Designing a minibinder for a gammaproteobacterial transposase

The target is a transposase from Gammaproteobacteria, or possibly one domain of it. Its binding site combines loops and helices, with exposed leucines among acidic side chains.

Target sequence: MSGKGRLAITGYSHYILQLGHNDEPIFRDNRDYLHYLAALHALKQRYRIQVQGWCMLENEVHLLLCPEEAPDRLGDFIKNLAGRHTRAFNARHGHRGTLWQGRYCCSVVEPGQPRLECLRYIELLAVLHGHVTSARLYRWSSYKARMGKTGSDQLDPDLDYLALAEDEAQRRAHYREFMAMGCDTRQRTFMDTTVRRSQLIGGPGFAFEVQRLTGKLIINRGPGRPRKTPKK

Starting binder, 86 residues: MSFKSPSELFKKIRNLLGSGKSNKEKVKEGFKIIKEFLKSPDFKEHFRAFKKGKLSKKERRRFRVFPPQLPHVIKVLFRLFKRVKR

All structures and binding outcomes here come from computation, and none has been measured. Each variant is built on and compared with the template, the best design so far. Replaced residues always belong to the binder, and their contact partners to the target.

Variant 1. Arg64, in the binder's fourth helix, rests against the target's Thr10 and Pro71 and hydrogen-bonds to Thr10 and the Glu69 backbone. Claim: changing arginine 64 to asparagine gives a better predicted binder than the template. Agree or disagree? Result: Disagree; the two are predicted to be about equal, and the template stays. Asn64 only grazes Ile9, Leu213 and Thr214, so the arginine's hydrogen bonds seem dispensable in this pose.

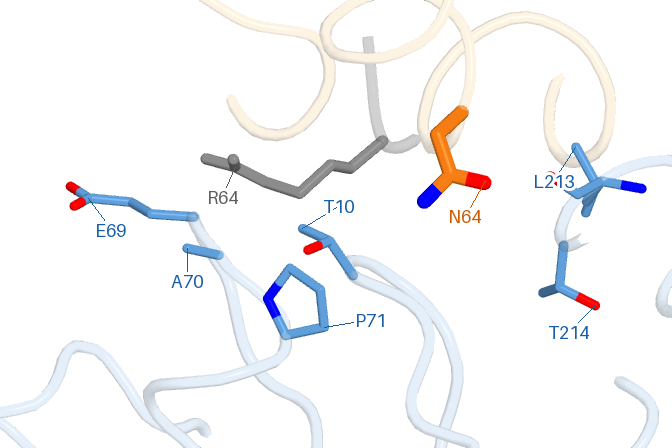
Arginine 64 to asparagine, with the old side chain gray, the new one orange and target residues, including Thr10, Glu69 and Pro71, blue. The close-ups each come from a single predicted structure, whose polar contacts are dashed; the text follows the consensus of the predictions, so the two can differ.

Variant 2. Ser22, in a binder loop, brushes Glu166. In the fourth helix, Arg60 brushes Leu213 and Thr214, while Gln69 lies against Gly11 and Tyr12 and hydrogen-bonds to the Gly11 backbone. How do serine 22 to alanine, arginine 60 to lysine and glutamine 69 to arginine together look for binding? Result: Poor; predicted binding deteriorates sharply, and the template stays. No reliable pose emerges. A long, charged arginine may fit badly against the target's loop, but no single replacement can be blamed.

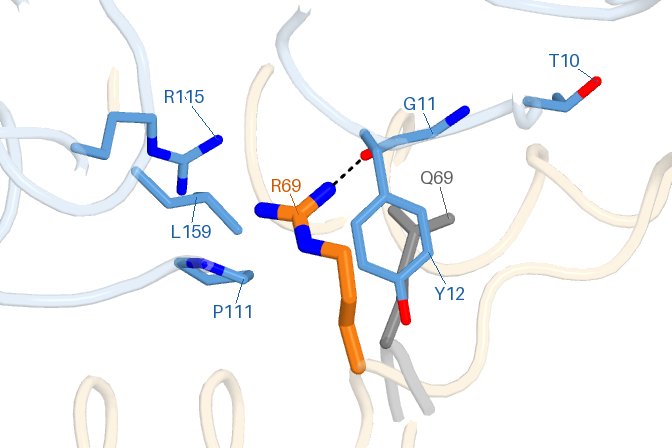
Glutamine 69 to arginine, near the target's Thr10, Gly11, Tyr12 and Arg115.

Variant 3. Arg14, in the first helix, leans on Gln50 and Leu162. In the fourth, His72 touches Pro111 and hydrogen-bonds to Asp160, and Arg83 touches Leu164 and hydrogen-bonds to the Ala163 backbone. If we introduce arginine 14 to glutamine, histidine 72 to leucine and arginine 83 to tyrosine, should we expect improvement? Result: No, expect a steep decline; the template stays. The binder cannot be placed with confidence. Leucine cannot hydrogen-bond to Asp160, a plausible cost, though the replacements' effects are not separated.

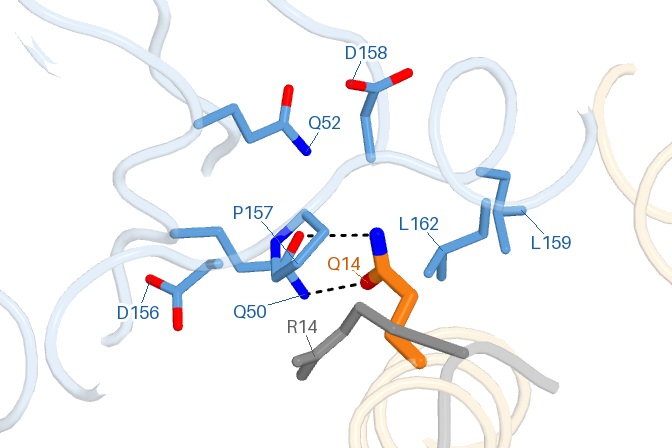
Arginine 14 to glutamine, near the target's Gln50, Leu159 and Leu162.

Variant 4. Changing arginine 64 to aspartate reverses the charge of the side chain that contacts Thr10, Glu69 and Pro71. How should this variant rank against the template in predicted binding? Result: Level with the template, which stays. Asp64 keeps only a faint contact with Thr10, while the binder's Arg14 gains a hydrogen bond to Gln50. Positive charge at 64 appears unnecessary here.

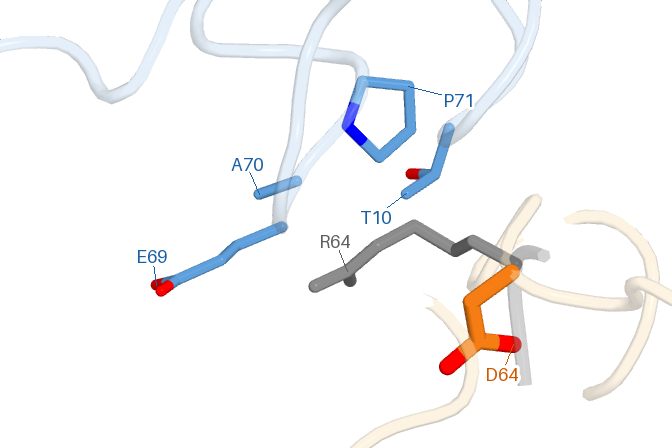
Arginine 64 to aspartate, near the target's Thr10, Glu69 and Pro71.

Variant 5. Changing arginine 64 to lysine keeps the charge but removes the guanidinium group that hydrogen-bonds to Thr10 and the Glu69 backbone. Is this predicted to strengthen or weaken binding? Result: Neither; predicted binding stays about the same, and the template is kept. Lys64 rests on Pro71 without those bonds, again suggesting that they contribute little.

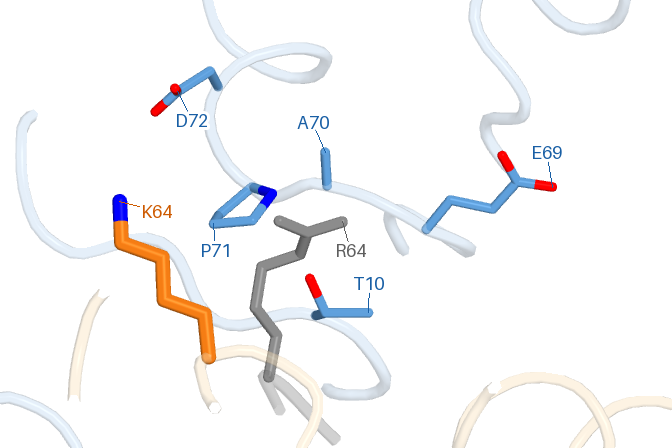
Arginine 64 to lysine, near the target's Thr10, Pro71 and Asp72.

Variant 6. Pro68, in the fourth helix, nestles against Tyr12, Glu209 and Leu213. Claim: changing proline 68 to tryptophan gives a better predicted binder. Agree or disagree? Result: Disagree; it is computed to be about equal, and the template stays. Trp68 lies against Leu213 alone, so the large ring seems to be accommodated without finding a pocket.

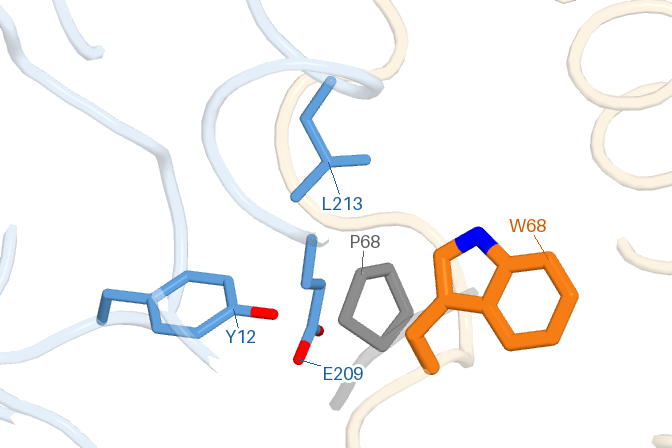
Proline 68 to tryptophan, near the target's Tyr12, Glu209 and Leu213.

Variant 7. Along the fourth helix, Arg60 skims Leu213 and Thr214, Arg64 bonds to Thr10 and Glu69, and Val73 skims Leu159. How do arginine 60 to leucine, arginine 64 to phenylalanine and valine 73 to alanine look for binding? Result: Poor; predicted binding falls a long way, and the template stays. There is no dependable pose to inspect. Since polar replacements at 64 are tolerated, losing that arginine is unlikely to be the whole explanation. The added hydrophobic groups or the smaller residue at 73 may matter.

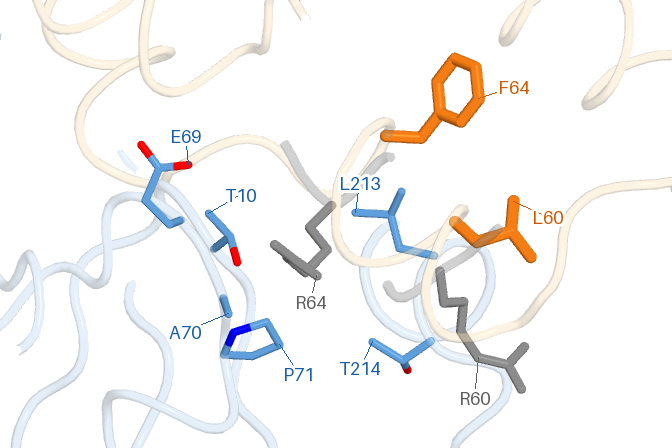
Arginine 64 to phenylalanine and arginine 60 to leucine, laid onto the template's pose near the target's Thr10, Pro71, Leu213 and Thr214.

Variant 8. Ile13, in the first helix, sits against Leu159, the loop residue Lys21 grazes Glu166, and Arg83 contacts Leu164 and the Ala163 backbone. If we introduce isoleucine 13 to leucine, lysine 21 to asparagine and arginine 83 to lysine, should we expect improvement? Result: No, expect a large decline; the template stays. No trustworthy complex is obtained, so contacts cannot explain why such modest substitutions cost so much.

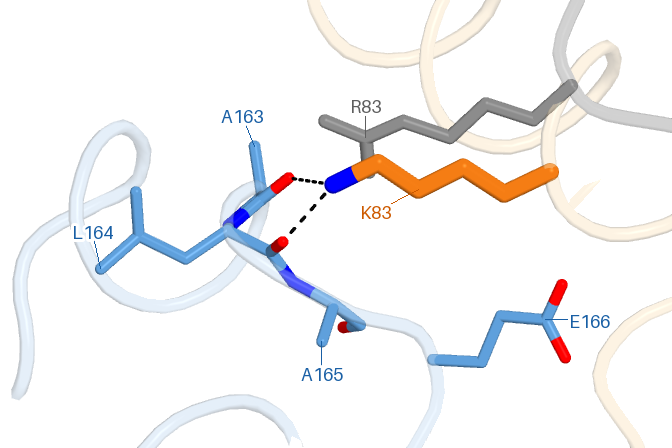
Arginine 83 to lysine, near the target's Ala163, Leu164 and Glu166.

Variant 9. Arg61, in the fourth helix, has no persistent contact with the target. How should changing arginine 61 to asparagine rank against the template in predicted binding? Result: Above it, and this variant becomes the template. Asn61 makes no lasting contact either, so its contacts do not explain the gain. Removing a charge from this very basic stretch of the binder might indirectly help the helix settle.

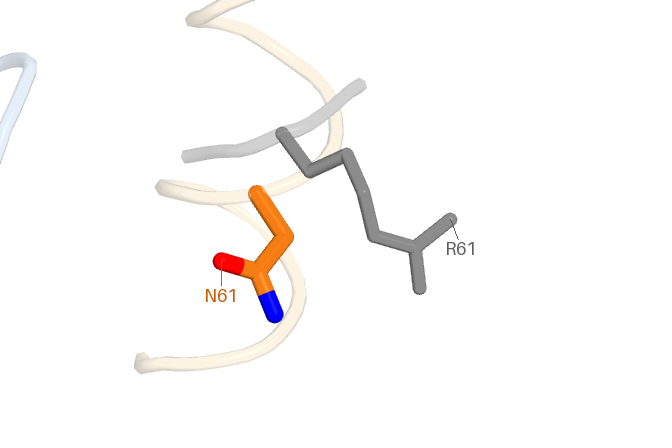
Arginine 61 to asparagine, with the earlier binder laid onto the variant's pose and no target residue near enough to draw.

Variant 10. Lys26, in the second helix, hydrogen-bonds to the Glu166 backbone while lying near the similarly charged Arg171. Arg60 now rests on Leu213, Thr214 and Gly215, and Arg64 hydrogen-bonds to Thr10 through its own backbone. Are lysine 26 to asparagine, arginine 60 to histidine and arginine 64 to lysine together predicted to strengthen or weaken binding? Result: They are predicted to weaken it, and the template stays. Asn26 loses touch with the target, His60 keeps only Leu213, and Lys64 merely brushes its neighbors. The binder's Arg14 also comes off Leu159. These combined losses probably outweigh any relief of repulsion from Arg171.

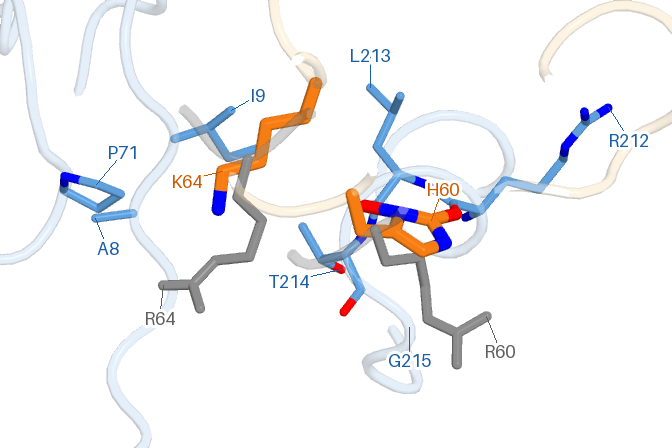
Arginine 64 to lysine and arginine 60 to histidine, with the template laid onto the variant's pose near the target's Ile9, Leu213 and Thr214.

Variant 11. Phe3, in the opening loop, and Arg62, in the fourth helix, have no steady partners, while Pro68 now lies against Leu213. Claim: changing phenylalanine 3 to glutamine, arginine 62 to glutamate and proline 68 to serine gives a better predicted binder. Agree or disagree? Result: Agree; it is predicted to bind far better and becomes the template, retaining Asn61. Gln3 makes no steady contact, Glu62 grazes Thr10, Glu68 and Glu69, and Ser68 meets Glu209 and Leu213. The pose shifts: the binder's Lys57 forms a salt bridge with Asp72, its Lys58 reaches Glu69, and its Arg64 hydrogen-bonds to the Leu213 backbone. Its Lys11 escapes the like charge of Arg48, although Phe50 loses a bond to Arg212 and Arg60 leaves Thr214. Removing a helix-distorting proline may allow this reseating, but credit belongs to the set.

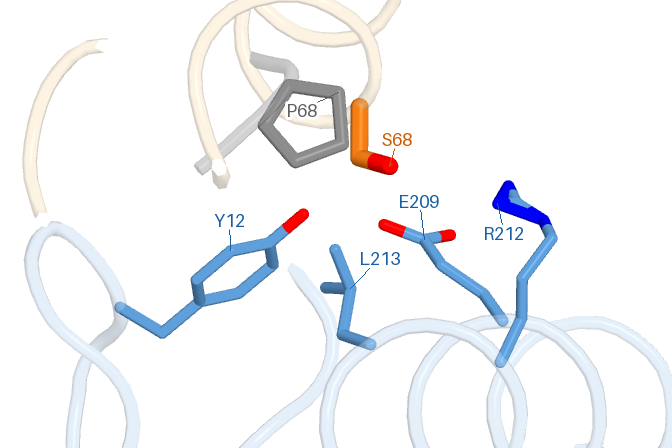
Proline 68 to serine, near the target's Tyr12, Glu209 and Leu213.

Variant 12. Val76, in the fourth helix, lightly touches Leu159, Asp160 and Ala163. How does valine 76 to isoleucine look for binding? Result: Unremarkable, with predicted binding essentially unchanged; the template stays. Ile76 reaches Leu159, but the binder's Val73 loses its hold there, so one hydrophobic contact seems to be traded for another.

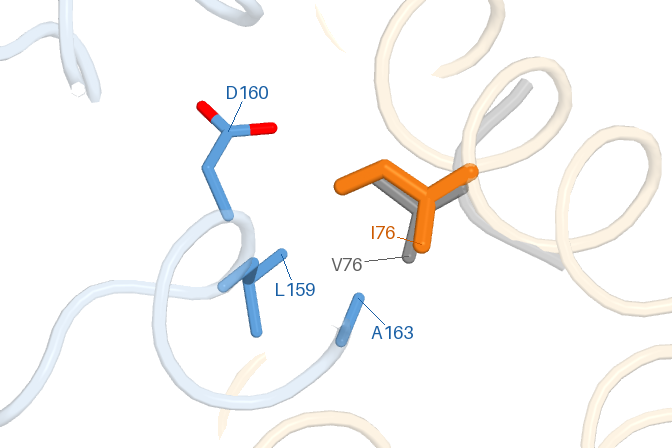
Valine 76 to isoleucine, near the target's Leu159, Asp160 and Ala163.

Variant 13. Ile13 now only skims Leu159, Ser22 skims Glu166, and Val76 skims Leu159, Asp160 and Ala163. If we introduce isoleucine 13 to valine, serine 22 to histidine and valine 76 to asparagine, should we expect improvement? Result: No, expect a large decline; the template stays. Val13 loses contact, His22 hydrogen-bonds to the Glu166 backbone, and Asn76 bonds to Asp160 while pressing on Leu159 and Ala163. Despite further new contacts, the binder's Asn23 and Lys26 lose their bonds to Glu166, and its Lys11 returns near Arg48. Displacing established bonds and putting a polar group against Leu159 may both contribute.

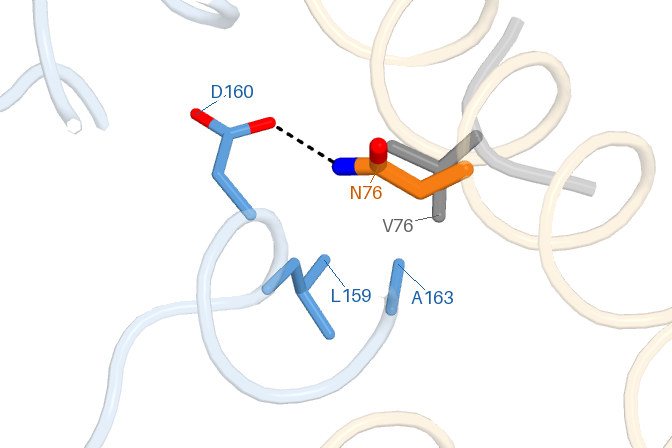
Valine 76 to asparagine, near the target's Leu159, Asp160 and Ala163.

Variant 14. In the current template, the Arg64 side chain hydrogen-bonds to the Leu213 backbone. How should changing arginine 64 to leucine rank against the template in predicted binding? Result: Far below it, so the template stays. Leu64 cannot make that bond and hardly meets Leu213. The binder's Ser68 trades Glu209 for Tyr12 and its Ser7 bonds to the Glu68 backbone, but its Lys57 and Lys58 lose Asp72 and Glu69. Arg64 may anchor the shifted pose in a way the starting pose does not need, or this position may simply prefer polar residues.

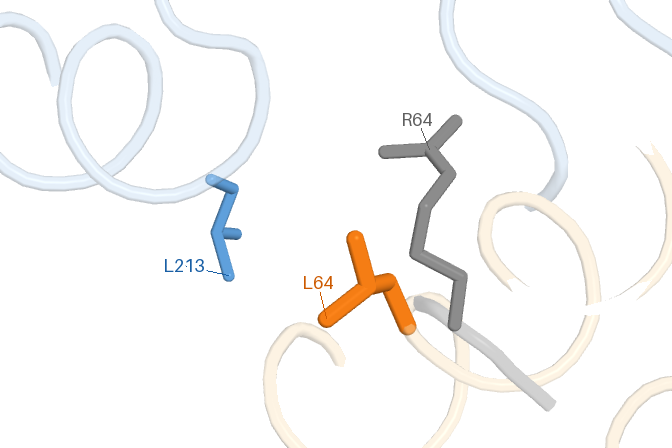
Arginine 64 to leucine, beside the target's Leu213.

Variant 15. Lys21, in its loop, makes only glancing contact with Glu166. Is changing lysine 21 to arginine predicted to strengthen or weaken binding? Result: Neither; predicted binding holds about steady, and the template stays. Arg21 has the same charge and the same glancing contact, which probably explains the indifference.

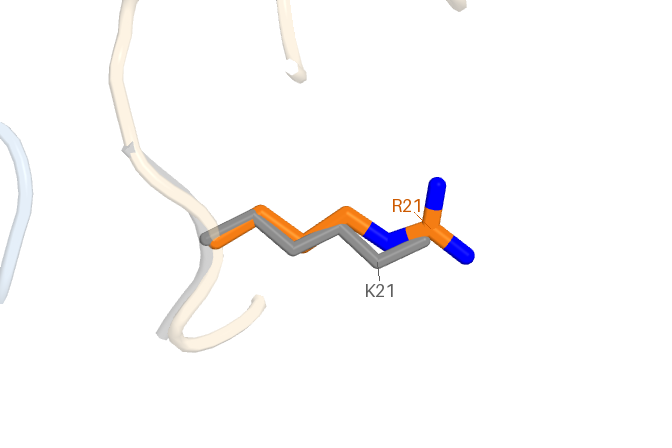
Lysine 21 to arginine, with no target residue near enough to draw.

Variant 16. Glu62 grazes Thr10, Glu68 and Glu69. Gln69 covers Gly11 and Tyr12, and Arg83 touches Leu164; they hydrogen-bond to the Gly11 and Ala163 backbones, respectively. Claim: changing glutamate 62 to glutamine, glutamine 69 to methionine and arginine 83 to tyrosine gives a better predicted binder. Agree or disagree? Result: Disagree; it is modelled as about equal, and the template stays. Gln62 keeps the same light contacts, Met69 still covers Gly11 and Tyr12, and Tyr83 just brushes Ala163 and Leu164. Both hydrogen bonds appear expendable, unless the replacements offset one another.

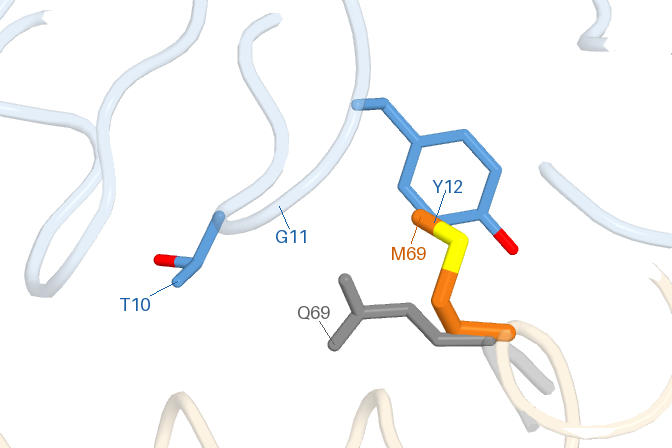
Glutamine 69 to methionine, near the target's Thr10, Gly11 and Tyr12.

The best design is variant 11, carrying Gln3, Asn61, Glu62 and Ser68. It is predicted to bind far better than the start, with a confidently modelled interface.

Final sequence: MSQKSPSELFKKIRNLLGSGKSNKEKVKEGFKIIKEFLKSPDFKEHFRAFKKGKLSKKERNEFRVFPSQLPHVIKVLFRLFKRVKR

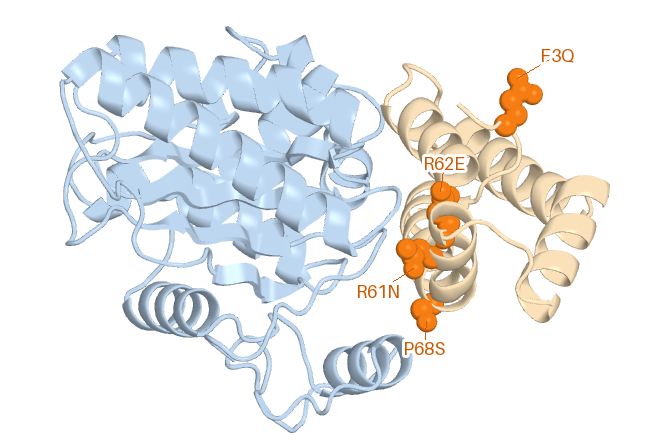
The final complex, with the target pale blue, the binder pale orange and side chains that differ from the start as orange spheres.

For this target, the predictions favor basic side chains facing its acidic residues, alongside nonpolar cover for its leucines. The binder's Arg14, Lys57, Lys58 and Arg79 pair with Glu68, Asp72, Glu69 and Asp160, respectively. Its Leu17, Val73 and Leu80 cover the patch formed by Leu159, Leu162 and Ala163, and its Val65 meets Thr10 and Leu213. Polar binder residues complete the interface: Asn23 and Lys26 hold Glu166, His72 bonds to Glu209, and Arg64 bonds to the Leu213 backbone. Of these positions, only 64 is tested alone.

The predictions also favor asparagine over arginine at binder position 61, and Ser68 together with Gln3 and Glu62. Position 69 appears to suit an uncharged, flexible side chain against the target's Gly11 and Tyr12, while extra bulk at 68 or 76 brings no predicted gain. They argue against leucine at 64 and, more tentatively, against a polar residue at 76 or changes that dislodge Asn23 and Lys26 from the target's Glu166.